Designing a minibinder for a helix-turn-helix protein from Acidaminococcaceae

Target sequence: MKLNYKHLGRRIREERIRAGVSQARLAEMTDSSPQYISHIENARKKASLGLIVRIANALEISVDQLLSESLTGSSYPGDAELSRLLSGCSNYERRVILDSAKALRSILEENGWMVLADKE

Starting minibinder, 89 residues: MSKKEKKIDKNMEKFGKILKKLEKEVKKIGKEFGLSPDESYRLGRQLQDKVMKKVLSGDYPTEKSIKKAEKLMKKLLKKLRKELKKEKQ

This is the structural model for those sequences.
């Protein structure tokens, strides 16, 4: 499993803004500097696990909410593309896409294509 | 904390309240149209992200961007209700 620090930085910025917290305020809450928070958000520095936990606690969210998109970048080559497609979708659009994919998968299973197309 | 930093914090809090209101309204609409709590949560976050992307040009909100965010929130909620109504039919 590989951590994508560009996605992590973006997630931190999004969650900070969603919580109504400035970079300076988050730095105070996490015992760091505003410059360091800015570097983390822009992926100019790699956030340690300890900092990630302190940020999650400060913003009252789970670590999973910070890491959700950062965990998809190192597996099957198409996984990143699918993740990006779905991350930009509304719940309605995602539901339609997922239902269509399920229908297609069922067709493939009925014809045995699922075994031949399976990923390593 | 400087006078400028306190103003930034105040505007950031106001912007956060708009995003929180958006989340609450999406949960209400989602419940009305039979969406699961997870679907409503993810939709709320997607709309919040859209507001942030559309109205923030810098690192923090201004009073102008706060007004734009409120207008965009109302527009997005109206569109969401319209889209869910079409899906139900």
């Amino acid at each position: 499993m590989k951590l994508n620090y560009k996605h992590l930085g973006r997630r931190i910025r999004e969650e900070r803004i969603r919580a109504g917290v400035s970079q300076a305020r988050l730095a105070e809450m996490t015992d760091s500097s505003p410059q360091y928070i800015s570097h983390i958000e822009n992926a100019r520095k790699k956030a340690s696990l300890g900092l990630i936990v302190r940020i999650a606690n400060a913003l009252e969210i789970s670590v999973d909410q910070l890491l959700s998109e950062s965990l998809t970048g190192s597996s099957y080559p198409g996984d990143a593309e699918l993740s990006r497609l779905l991350s930009g979708c509304s719940n309605y659009e995602r539901r339609v896409i997922l239902d269509s994919a399920k229908a297609l998968r069922s067709i493939l299973e009925e014809n045995g294509w699922m075994v031949l197309a399976d990923k390593e | 904390m400087s006078k400028k930093e306190k103003k930034i914090d105040k505007n950031m809090e106001k912007f956060g309240k708009i995003l929180k209101k958006l989340e609450k309204e999406v949960k209400k609409i989602g419940k009305e149209f039979g969406l699961s709590p997870d679907e409503s949560y993810r939709l709320g976050r997607q709309l919040q992200d859209k507001v942030m992307k559309k109205v923030l040009s810098g690192d923090y909100p201004t009073e102008k961007s706060i007004k734009k965010a409120e207008k965009l929130m109302k527009k997005l909620l109206k569109k969401l209700r319209k889209e869910l109504k079409k899906e139900k039919q």

The site centers on a target helix bearing Arg13, Glu14, Glu15, Ile17 and Arg18, followed by a loop from Gly20 to Ser22. The binder meets it with its first two helices and the loop after helix 2. All structures and effects on binding described here come from computation, not experiment. Each design is compared with the working design, the best so far.

1. What happens when E13A, R45K and M52Y are made together? The design ranks far lower. Originally, binder Glu13 grazes target Gly20, binder Arg45 forms a salt bridge with target Glu15, and binder Met52 packs against target Glu14 and Ile17. No reliable pose emerges afterward, so the blame cannot be divided.

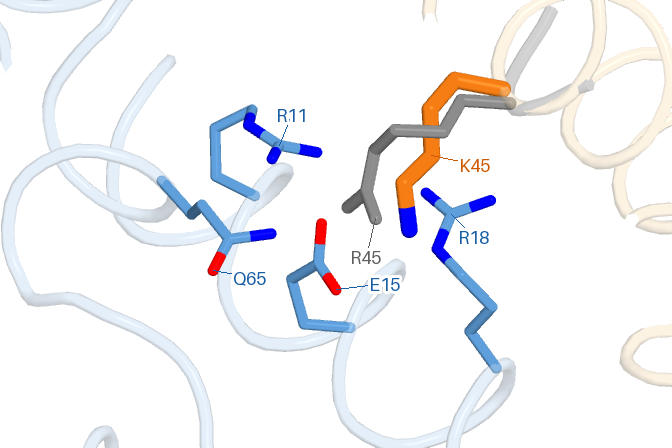
R45K on the earlier pose near target Arg11, Glu15 and Arg18, with the old side chain gray, the new one orange and target residues blue. These views use one predicted model apiece and draw its polar contacts as dashes; the text counts only contacts that most of the models share.

2. How does R45K fare alongside F15Y? The pair ranks lower, and its placement is uncertain. Binder Phe15 normally rests on target Ile17, and tyrosine adds a polar hydroxyl to that ring. Lysine keeps arginine's charge but offers fewer hydrogen bonds to target Glu15. Either replacement could matter.

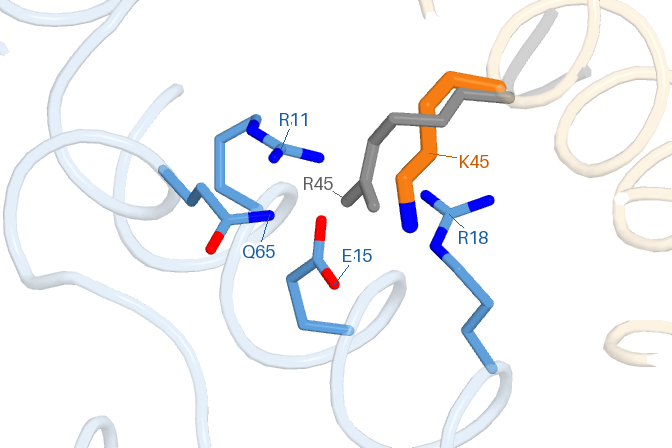
R45K on the earlier pose, beside target Arg11, Glu15 and Arg18.

3. What do D38W and L43Q in helix 2 achieve with E87Q in helix 3? The rank is about the same. The pose shifts, but none of these binder positions holds a steady target contact before or after, which may explain the tolerance.

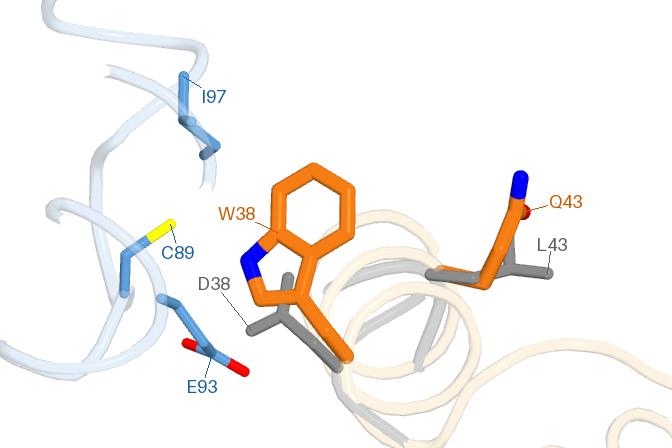
D38W and L43Q near target Cys89, Glu93 and Ile97, with the old binder overlaid on the new pose.

4. Does lengthening an acidic side chain with D49E matter? The design holds roughly level. Binder Asp49 forms a salt bridge with target Arg18 but sits near the like charge of target Glu14. In a shifted pose, Glu49 loses the bridge and packs against Glu14, still charge against like charge. That bridge appears dispensable.

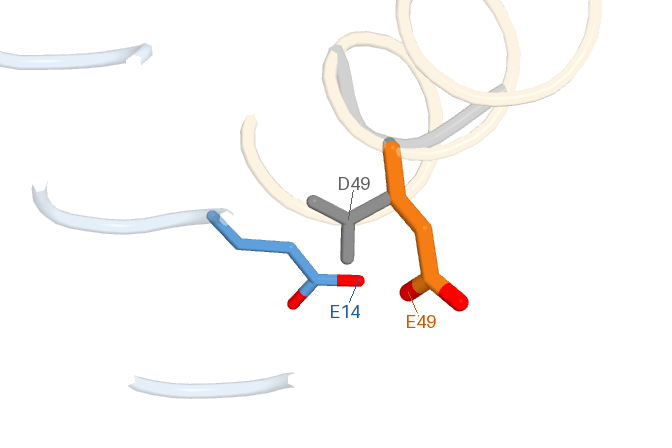
D49E beside target Glu14, with the old binder overlaid on the new pose.

5. What about E39F with L43Q, both in helix 2? Again the rank hardly moves. Neither binder position had a steady contact. Now the pose shifts, binder Phe39 meets target Leu108 and Trp113, and binder Gln43 also lies against Trp113. These contacts outside the main site bring no predicted gain.

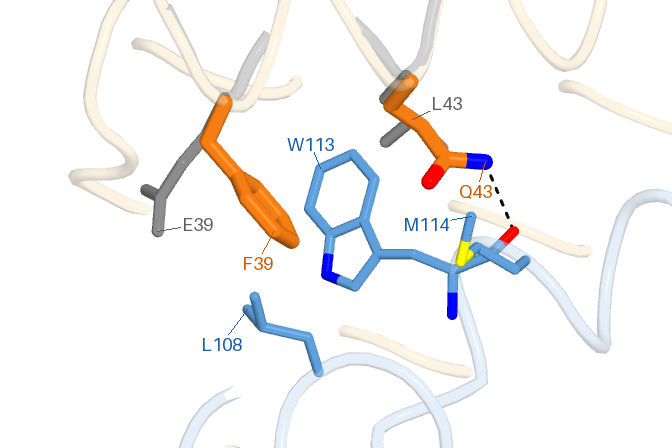
E39F and L43Q near target Leu108, Trp113 and Met114, with the old binder overlaid on the new pose.

6. And if L43F is paired with E87V? The result is a near tie. In a shifted pose, binder Phe43 packs on target Trp113, while binder position 87 stays clear of the target. Even this aromatic pairing earns nothing, and the starting sequence remains the working design.

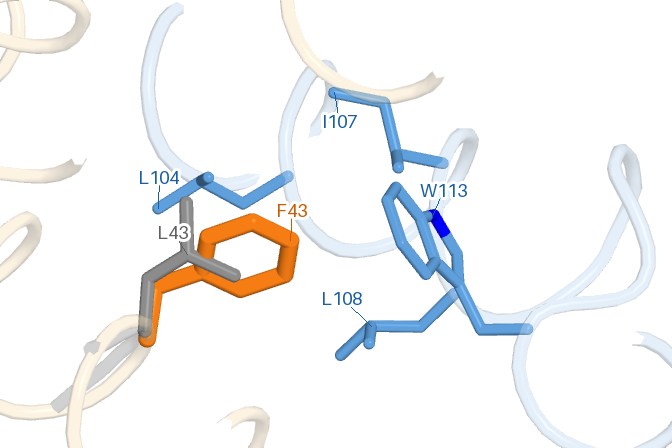
L43F near target Leu104, Leu108 and Trp113, with the old binder overlaid on the new pose.

7. What does M52G do by itself? It ranks far lower, with no dependable pose. Glycine removes the binder side chain that covers target Glu14 and Ile17, and it also tends to destabilize helices. Lost packing, a looser helix 2 or both could be responsible.

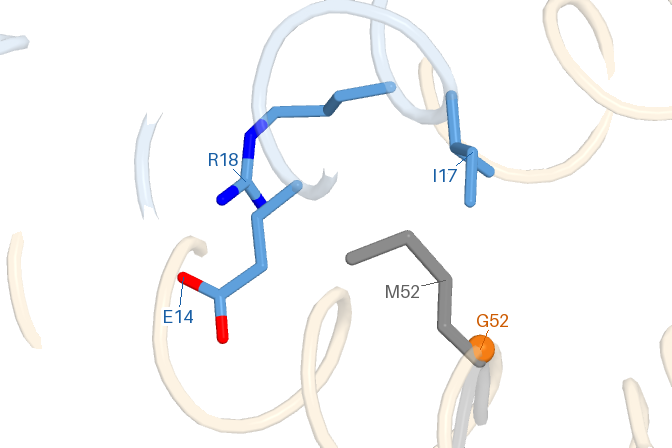
M52G on the earlier pose, facing target Glu14, Ile17 and Arg18.

8. How do D49S, M52I and Y60D perform together? This design ranks higher and becomes the working design. Binder Ser49 hydrogen bonds to target Glu14 and Arg18, so a neutral hydroxyl serves both charges without aspartate's repulsion. Binder Ile52 preserves methionine's packing on target Glu14 and Ile17, and binder position 60 has no steady contact either way. The pose shifts, adding backbone hydrogen bonds from binder Arg45 to target Arg18 and binder Leu56 to target Arg13. No replacement can be credited alone.

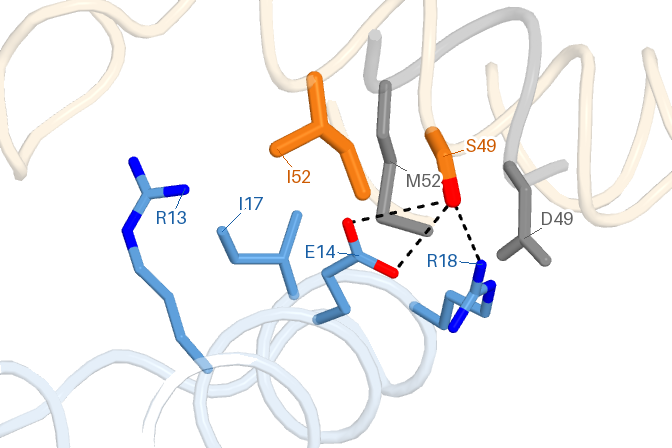
M52I and D49S with target Arg13, Glu14, Ile17 and Arg18.

9. What follows from M12S in helix 1? The rank is higher, and the replacement is kept. Binder Met12 lay across target Ile17, Gly20, Val21 and Ser22, whereas Ser12 touches only the last two. As the pose shifts, binder Asp59 hydrogen bonds to target Ser38 and, through backbone, to target Arg16, which also forms a salt bridge with binder Asp60. The smaller side chain may let the binder's loop settle against the target.

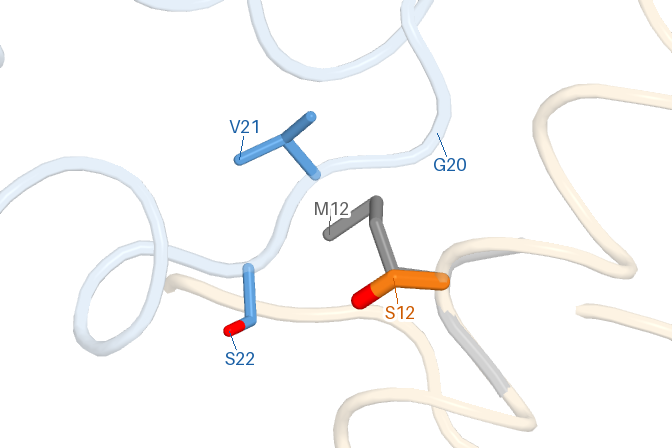
M12S by target Gly20, Val21 and Ser22, with the old binder overlaid on the new pose.

10. Where do L43K and L56V leave the design? It ranks higher, and both replacements carry forward. Binder position 43 makes no steady contact before or after. Binder Val56 gives up leucine's packing on target Ile17 but has a backbone hydrogen bond to target Arg13. Elsewhere, target Arg84 gains a salt bridge from binder Asp38 and packing from binder Tyr41, although Asp38 also nears the like charge of target Glu81. Some loop contacts disappear, including binder Asp59 to target Ser38. The Arg84 contacts may outweigh these costs, but neither replacement is tested alone.

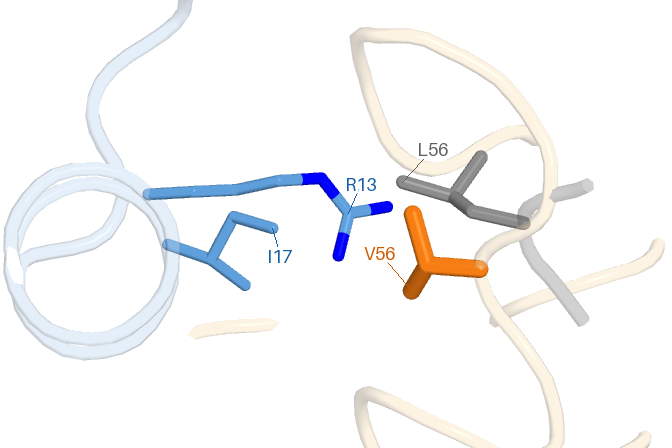
L56V next to target Arg13 and Ile17.

11. What is the effect of R42F in helix 2? The design ranks about level and is not adopted. Binder Arg42 has no steady partner, and phenylalanine only brushes target Arg84. Binder Asp59 regains target Ser38, and binder Asp38 is no longer close to target Glu81, without a clear predicted benefit.

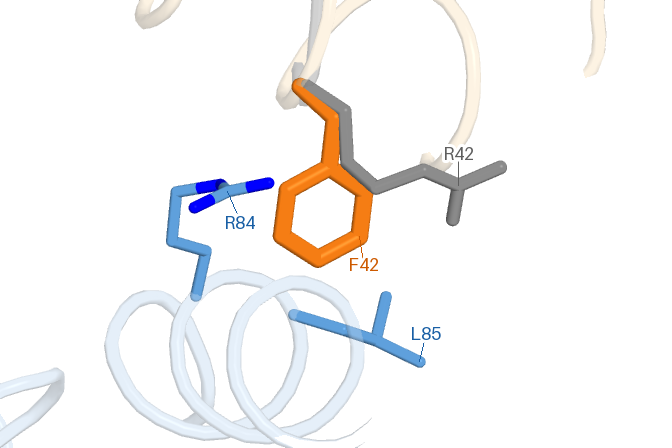
R42F near target Arg84 and Leu85, with the old binder overlaid on the new pose.

12. How does the combination D9E, E13Y and D60W do? It ranks far lower and cannot be placed reliably. In the working design, binder Asp9 hydrogen bonds to target Ser22, and binder Glu13 skims target Gly20. Binder Asp60 pairs with target Arg16, packs on Ser22 and hydrogen bonds to the backbone of target Gln23. Tryptophan cannot supply that salt bridge, though the other replacements may contribute.

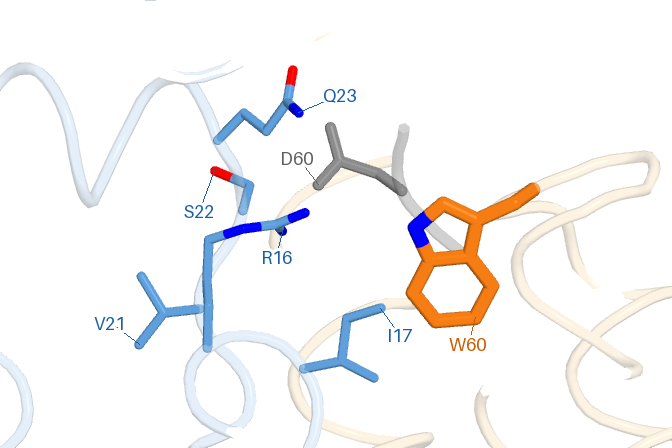
D60W on the earlier pose, near target Arg16, Ser22 and Gln23.

13. What comes of E13K, E23H and R45I? The rank is far lower, with no trustworthy pose. Binder Glu13 and Glu23 have little or no target contact, whereas binder Arg45 bridges to target Glu15 and packs on target Arg18, despite the like charges of Arg18 and target Arg11. Losing that bridge to an uncharged isoleucine is a plausible, unproven cause.

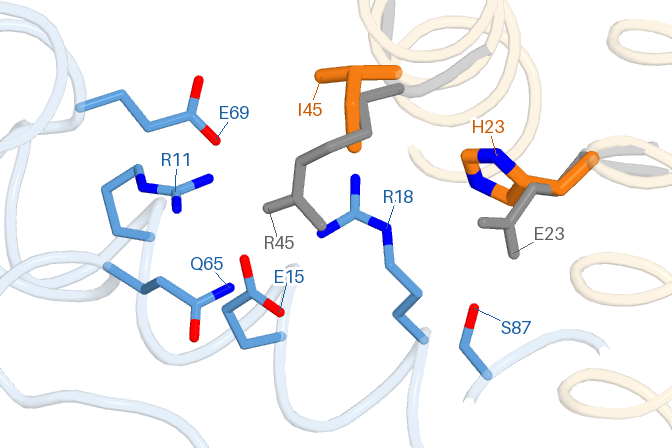
R45I and E23H on the earlier pose, with target Arg11, Glu15 and Arg18 among the residues drawn.

14. What if F15G, R45N and S49W arrive together? This design ranks far lower, its pose unresolved. Glycine removes the binder's ring from target Ile17, asparagine cannot form a salt bridge with target Glu15, and tryptophan puts bulk where serine bonded to target Glu14 and Arg18. Any of these could hurt.

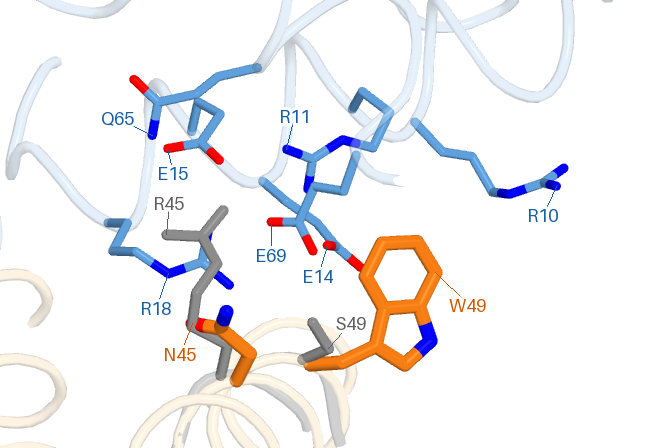
R45N and S49W on the earlier pose, near target Glu14, Glu15 and Arg18.

15. How do K20M, Q48F and S49E compare? They rank far lower, without a credible pose. Binder Lys20 has no steady contact, but binder Gln48 packs against target Arg18 and hydrogen bonds to it, a bond phenylalanine's side chain cannot make. Glutamate at 49 likely restores repulsion with target Glu14. It matched aspartate in design 4, but here it displaces serine, and its share of the loss is unknown.

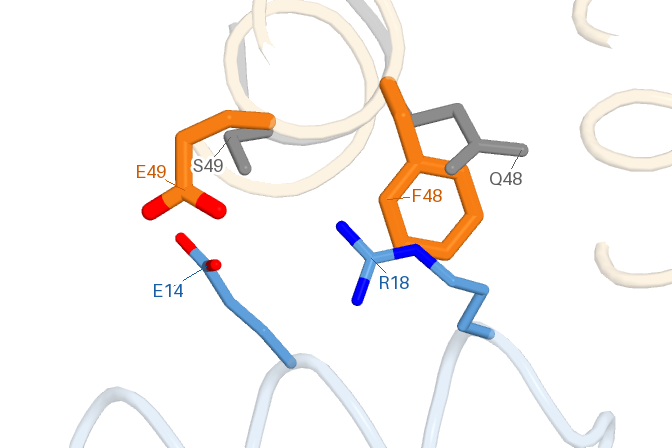
S49E and Q48F on the earlier pose, facing target Glu14 and Arg18.

16. What does F15Y do in company with R42F? The design ranks lower. Binder Tyr15 still packs on target Ile17 and binder Phe42 grazes target Arg84, but binder Asp38 and Tyr41 lose their hold on Arg84. Binder Asp59 and Asp60 regain contacts with target Ser38 and Gln23, respectively. Since R42F alone made little difference, F15Y is the likelier cause, consistent with design 2. The local packing does not explain why.

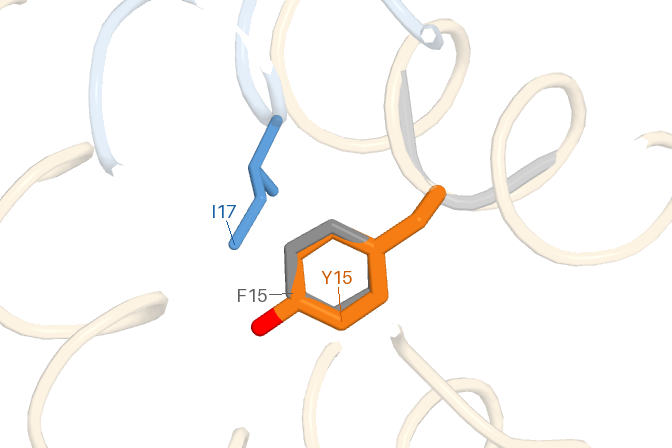
F15Y beside target Ile17, with the old binder overlaid on the new pose.

Design 10 is the best overall. It carries M12S, L43K, D49S, M52I, L56V and Y60D, ranks far higher than the start and has a confidently predicted interface.

Final sequence: MSKKEKKIDKNSEKFGKILKKLEKEVKKIGKEFGLSPDESYRKGRQLQSKVIKKVVSGDDPTEKSIKKAEKLMKKLLKKLRKELKKEKQ

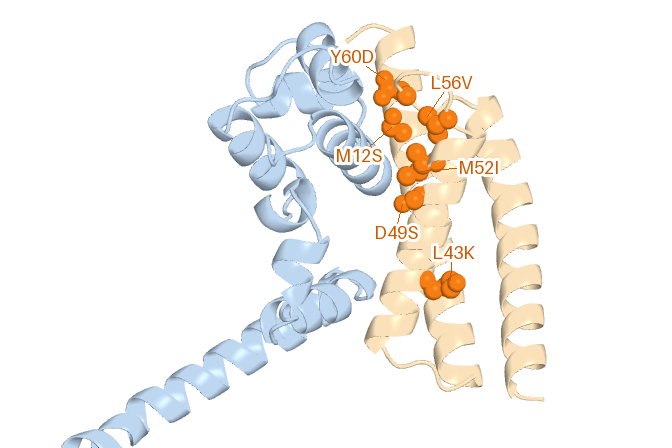
The final complex, with the target pale blue, the binder pale orange and side chains that differ from the start as orange spheres.

What does this target want from a binder? The predictions favor hydrophobic cover for target Ile17, supplied by binder Phe15, Leu19 and Ile52. Around target Glu14, Glu15 and Arg18, they favor designs with arginine at binder position 45, glutamine at 48 and a small neutral hydroxyl at 49, although these preferences rest on combined replacements. A small serine at binder position 12 suits the target's loop, beside binder Asp9, which bonds to target Ser22. The binder's own loop offers backbone hydrogen bonds to target Arg13 and Arg16, while binder Asp60 and Asp38 pair with target Arg16 and Arg84. The predictions argue against glycine at binder position 52 and probably tyrosine at 15, advise caution with bulky aromatics at 48, 49 and 52, and show no reward for reaching toward target Trp113.